The target is guanyl-specific ribonuclease C2 from Aspergillus clavatus, an enzyme that cuts RNA after guanosine.

Target sequence: DCDYTCGSHCYSASAVSDAQSAGYQLYSAGQSVGRSRYPHQYRNYEGFNFPVSGNYYEWPILSSGSTYNGGSPGADRVVFNDNDELAGLITHTGASGNGFVACSGW

Starting design, a 90-residue minibinder: NLMIKMIKVFIINTTVETLQFIRKILFVMIDILQKEQSKYKKGGKKYEKLEKKIKTHMKMVFKIDYTTYKLFEKEDKLEKQIERMLKAMQ

The target site consisted mostly of loops, presenting basic Arg35 and Arg43, aromatic Tyr45, acidic Glu46, the small residues from Ser72 to Ala75, and His92. Two binder helices faced this surface. All structures and outcomes here are predictions, with no laboratory measurements behind them. Each variant was made from and compared with the working design, the best one up to that point.

## Variant 1: Y69T, E79D

On binder helix 2, Tyr69 rested against target Gly74, Ala75 and His92, while Glu79 had no consistent partner. Together, Y69T and E79D ranked far worse. No reliable complex could be modelled, leaving no new contacts to explain the drop.

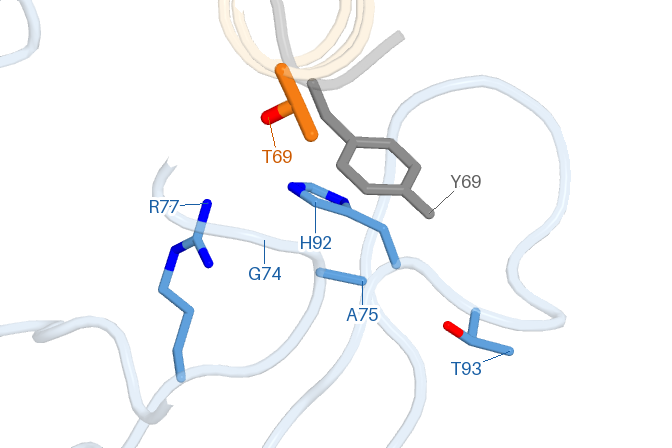
Y69T near target Gly74, Ala75 and His92, with the old side chain gray, the new one orange and target residues blue. Throughout, dashed lines are the polar contacts of just the one model drawn; some don't hold up in repeat predictions, and the text doesn't count them.

## Variant 2: F72D, E75G

Also on helix 2, Phe72 lay against target Arg35, Ser72 and Pro73, and Glu75 formed a salt bridge with that arginine. The calculation favored F72D with E75G, and this became the working design.

Asp72 hydrogen-bonded to target Ser36, made a backbone hydrogen bond with Arg35 and still touched Pro73; Gly75 only grazed the arginine. A small polar side chain may suit these loops better than a phenyl ring, though neither substitution was tested alone.

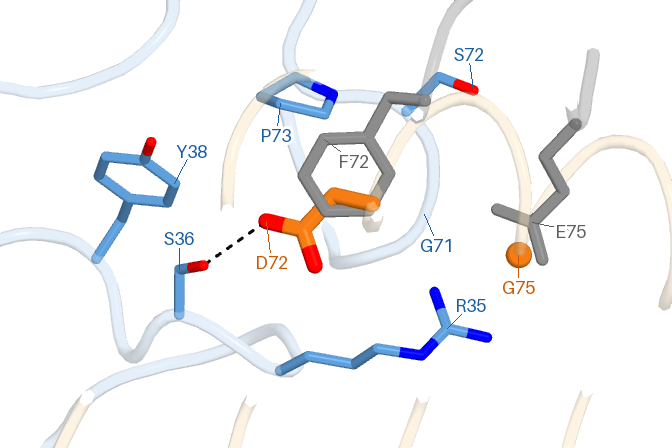
F72D and E75G beside target Arg35, Ser36, Ser72 and Pro73.

## Variant 3: K24Q, Y69T

K24Q changed a helix 1 lysine with no regular target contact, and Y69T removed the ring lying on target Gly74, Ala75 and His92. The pair was strongly disfavored. Thr69 touched target Pro73 and hydrogen-bonded to Arg77, while binder Tyr66 and Glu73 lost contacts. Those neighboring losses need not be the cause, and a role for K24Q could not be excluded.

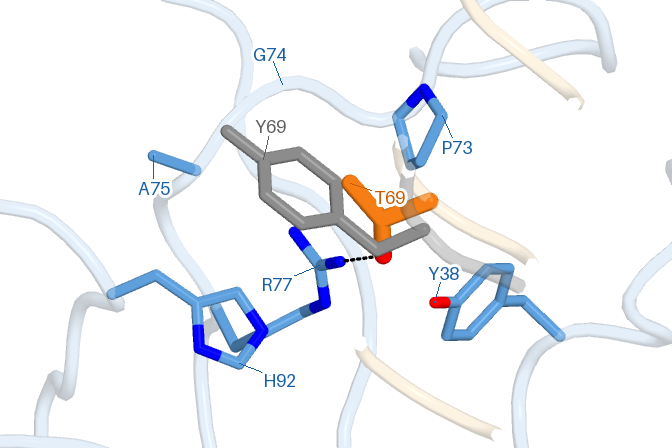
Y69T among target Pro73, Arg77 and His92.

## Variant 4: Y69T, E79D

Y69T and E79D were next made in the background carrying Asp72 and Gly75, where Tyr69 had its original partners but Glu79 paired with target Arg35. The ranking hardly moved, and neither was kept. Thr69 hydrogen-bonded to target Arg77 and touched His92, while Asp79 preserved the salt bridge. The contrast with variant 1 showed how much the same substitutions could depend on their neighbors.

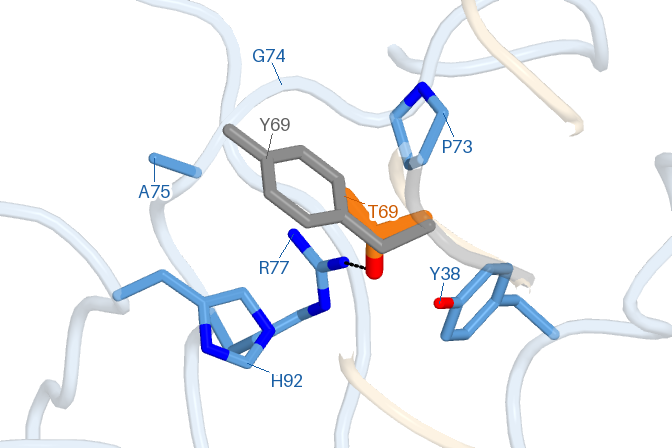
Y69T with target Ala75, Arg77 and His92.

## Variant 5: K63G, Y66G

K63G and Y66G removed two helix 2 side chains: a lysine that brushed target Asn98 and a tyrosine that covered His92 and Asn98. This variant ranked far worse. Gly63 made a backbone hydrogen bond with target Asn98, but Gly66 scarcely reached it. Lost aromatic packing and glycine's tendency to destabilize helices were both plausible causes.

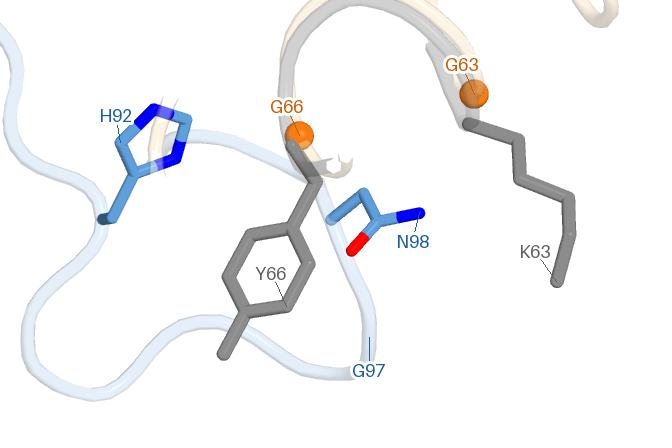
Y66G and K63G opposite target His92 and Asn98.

## Variant 6: N13S, M60L, Y69T

N13S shortened a helix 1 residue hydrogen-bonded to target Arg35. On helix 2, M60L changed a residue without a stable partner, and Y69T took the ring away from target Gly74, Ala75 and His92. The result was roughly a tie, so the working design stayed.

Ser13 kept the bond to target Arg35, and Thr69 met Pro73, His92 and Arg77. Binder Tyr66 and Glu73 lost the same contacts as in variant 3, so those losses alone did not explain that earlier result.

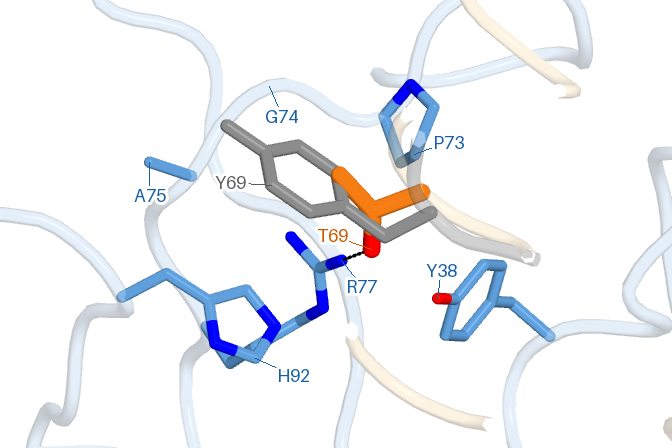
Y69T facing target Pro73, Arg77 and His92.

## Variant 7: K24Y, L71S

Neither Lys24 on helix 1 nor Leu71 on helix 2 consistently touched the target. The combination of K24Y and L71S was disfavored by the calculation. Tyr24 found no partner, Ser71 skimmed target Arg35, and binder Gln20 lost its hydrogen bond to target Ser36. The effect may have been indirect, through the way the helices packed.

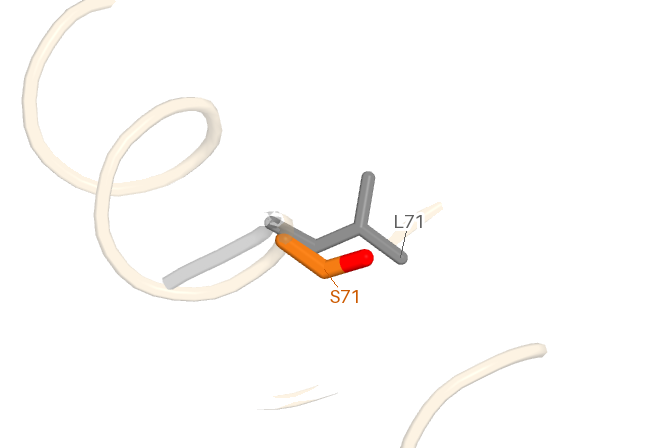
L71S, with no target residue close enough to be drawn.

## Variant 8: F27D, E73Y

Phe27 on helix 1 leaned on target Arg43, while Glu73 on helix 2 touched target Ser72 and hydrogen-bonded to the Gly74 backbone. With F27D and E73Y, the design ranked worse. Asp27 gained a salt bridge to target Arg43, but Tyr73 lost the backbone bond and hardly met Ser72. The new charge pair apparently did not repay what was given up.

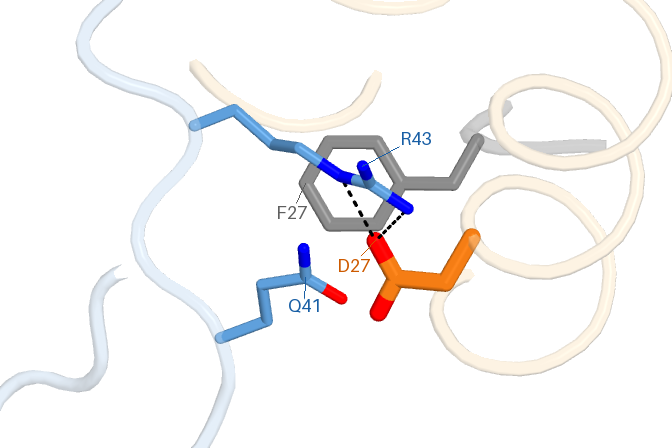
F27D beside target Gln41 and Arg43.

## Variant 9: N13D, Q34G

N13D and Q34G altered helix 1 residues that hydrogen-bonded to target Arg35 and Tyr45, respectively. The calculation disfavored the pair. Asp13 formed a salt bridge with target Arg35, whereas Gly34 had no lasting contact. The missing bond to the tyrosine, or a more flexible helix, may have outweighed the added attraction.

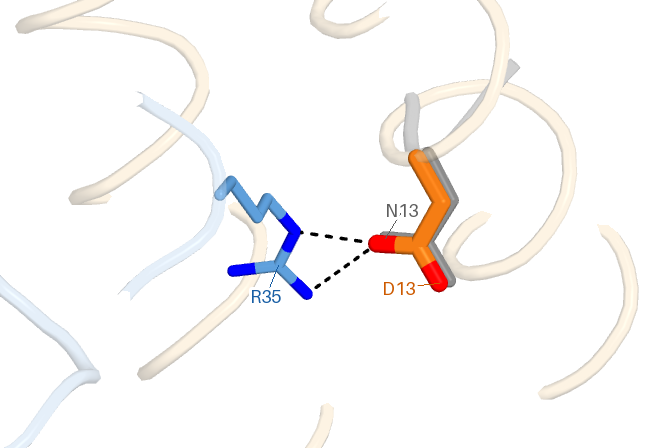
N13D next to target Arg35.

## Variant 10: N13Q, V16N, F62Q

On helix 1, Asn13 hydrogen-bonded to target Arg35 and Val16 sat against it; on helix 2, Phe62 contacted target Tyr45 and Glu46. N13Q, V16N and F62Q together ranked better and were carried forward.

Gln13 and Asn16 both lay along target Arg35, with Gln13 keeping the hydrogen bond and Asn16 adding one to target Ser36. Gln62 still touched target Tyr45 and hydrogen-bonded to Glu46. Amides can both donate and accept hydrogen bonds, which may have suited this polar surface, but the gain belonged to the set.

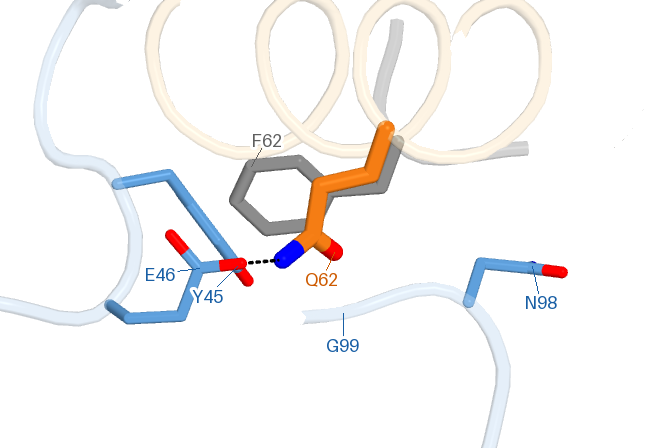
F62Q near target Tyr45 and Glu46.

## Variant 11: K55V, E73V

K55V replaced a helix 2 lysine resting on target Tyr45, and E73V a glutamate hydrogen-bonded to target Ser72 and the Gly74 backbone. The variant ranked worse. The valines made only glancing contact with target Tyr45 and Ser72. Valine is short, lacks side-chain hydrogen bonding and fits helices rather poorly, any of which could have contributed.

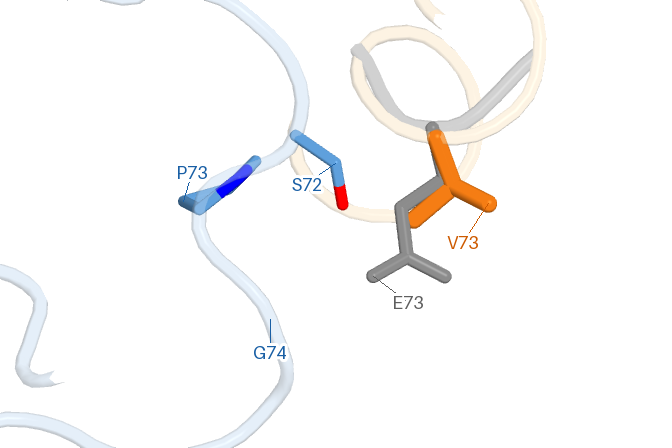
E73V alongside target Ser72, Pro73 and Gly74.

## Variant 12: Q13N, Q62F

Q13N and Q62F restored two starting residues while retaining Asn16, replacing the glutamines bonded to target Arg35 and Glu46. This reversal was disfavored. Asn13 kept the same kinds of contact with the arginine, whereas Phe62 touched target Glu46 and Asn98 without a hydrogen bond. At least one glutamine therefore mattered, and the contacts pointed tentatively to position 62.

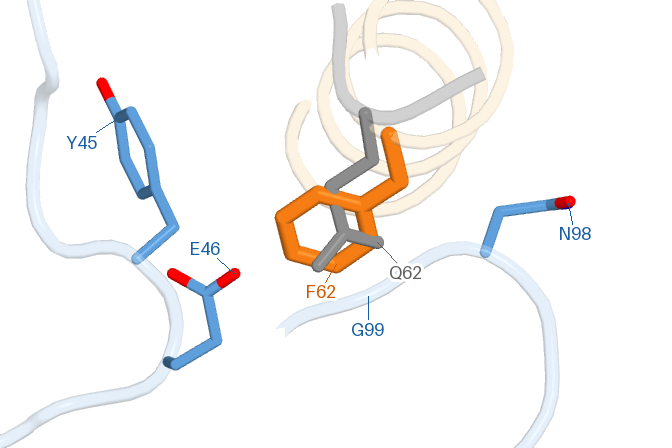
Q62F with target Tyr45, Glu46 and Asn98.

## Variant 13: Q34D, G75Q

Gln34 on helix 1 and Gly75 on helix 2 only just reached target Arg43 and Arg35, respectively. Q34D with G75Q ranked far worse. Asp34 formed a salt bridge to target Arg43 and Gln75 hydrogen-bonded to target Arg35. However, binder Asn16 lost its bond to target Ser36, and binder Asp76 its packing against target Gly71 and Ser72. Engaging the arginines here may have disturbed the fit elsewhere.

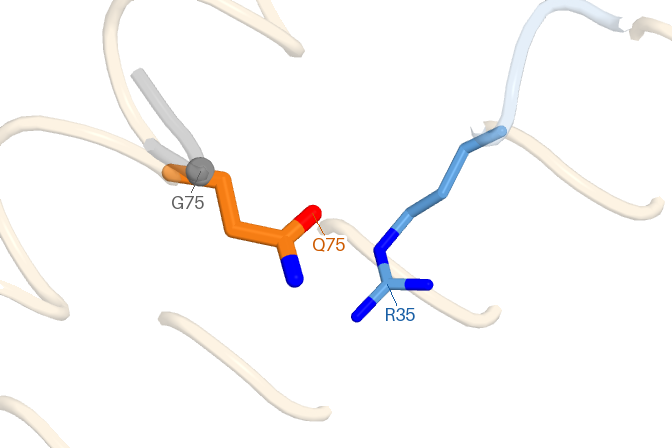
G75Q beside target Arg35.

## Variant 14: M58Q, E79D

On helix 2, Met58 lay against target Tyr45, and Glu79 paired with target Arg35. M58Q and E79D were favored by the calculation and entered the working design. Both new residues kept those interactions, while binder Phe27, Ile30 and Val61 gained contact with target Tyr45 and binder Lys55 lost it. Closer packing around the tyrosine was a possible reason, though the substitutions' shares could not be separated.

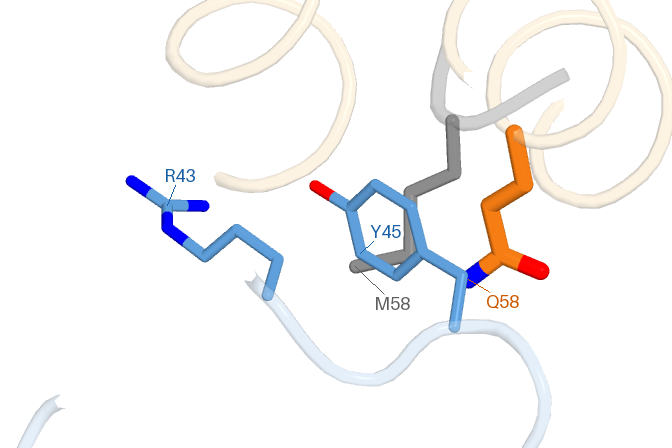
M58Q near target Arg43 and Tyr45.

## Variant 15: D31E, Q62I

D31E lengthened the helix 1 acid paired with target Arg43, and Q62I replaced the helix 2 amide bonded to target Glu46. The calculation showed no clear preference, and neither was adopted. Glu31 kept the salt bridge, while Ile62 nestled against target Tyr45 and Glu46. The hydrogen bond from position 62 thus seemed dispensable in this combination.

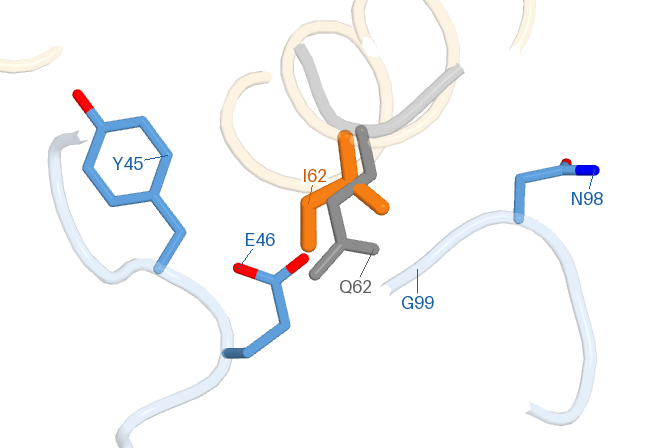
Q62I opposite target Tyr45 and Glu46.

## Variant 16: F27I, D31W, Y69H

Binder Phe27 contacted target Arg43 and Tyr45, Asp31 paired with that arginine, and Tyr69 covered target Gly74, Ala75 and His92. F27I, D31W and Y69H together were strongly disfavored. The model gave no trustworthy arrangement of the complex, so blaming the lost charge or altered packing would be conjecture.

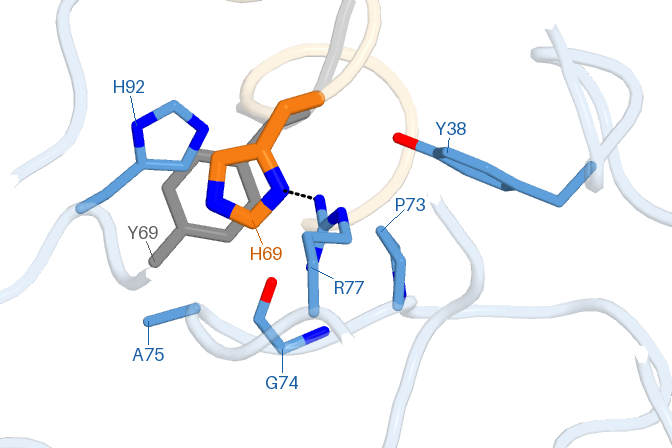
Y69H near target Gly74, Ala75 and His92.

## The final design

Variant 14 was the best overall and ranked far better than the start, with a confidently predicted interface. It carried N13Q, V16N, M58Q, F62Q, F72D, E75G and E79D.

Final sequence: NLMIKMIKVFIIQTTNETLQFIRKILFVMIDILQKEQSKYKKGGKKYEKLEKKIKTHQKMVQKIDYTTYKLDEKGDKLDKQIERMLKAMQ

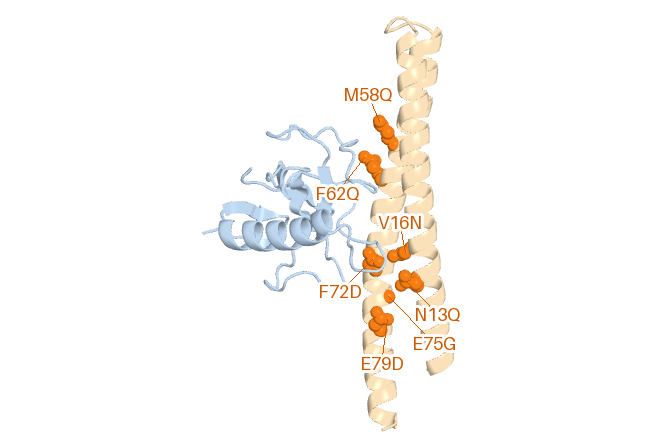
The final complex, with the target pale blue, the binder pale orange and side chains that differ from the start as orange spheres.

The predictions favored polar partners for target Arg35 and Ser36: amides at binder positions 13 and 16, and acids at 72 and 79. Around target Tyr45, they favored a largely nonpolar cradle of binder Phe27, Ile30 and Val61, completed by Gln58, with an acid at 31 facing target Arg43. At binder position 62, glutamine appeared preferable to phenylalanine, and isoleucine was tolerated.

The best-ranked design also kept binder Arg23 paired with target Glu58, binder Tyr66 and Tyr69 against target His92, and binder Glu73 and Asp76 hydrogen-bonded to the target's Ser72–Gly74 loop. Threonine at 69 was tolerated only in some combinations.

The predictions argued against combinations that put glycine at 63 and 66, placed hydrophobic residues at 73, or replaced Lys24 or Gln34. They also cautioned against judging a design by one added salt bridge: the variants with aspartate at 13, 27 or 34 each gained one, yet all ranked worse.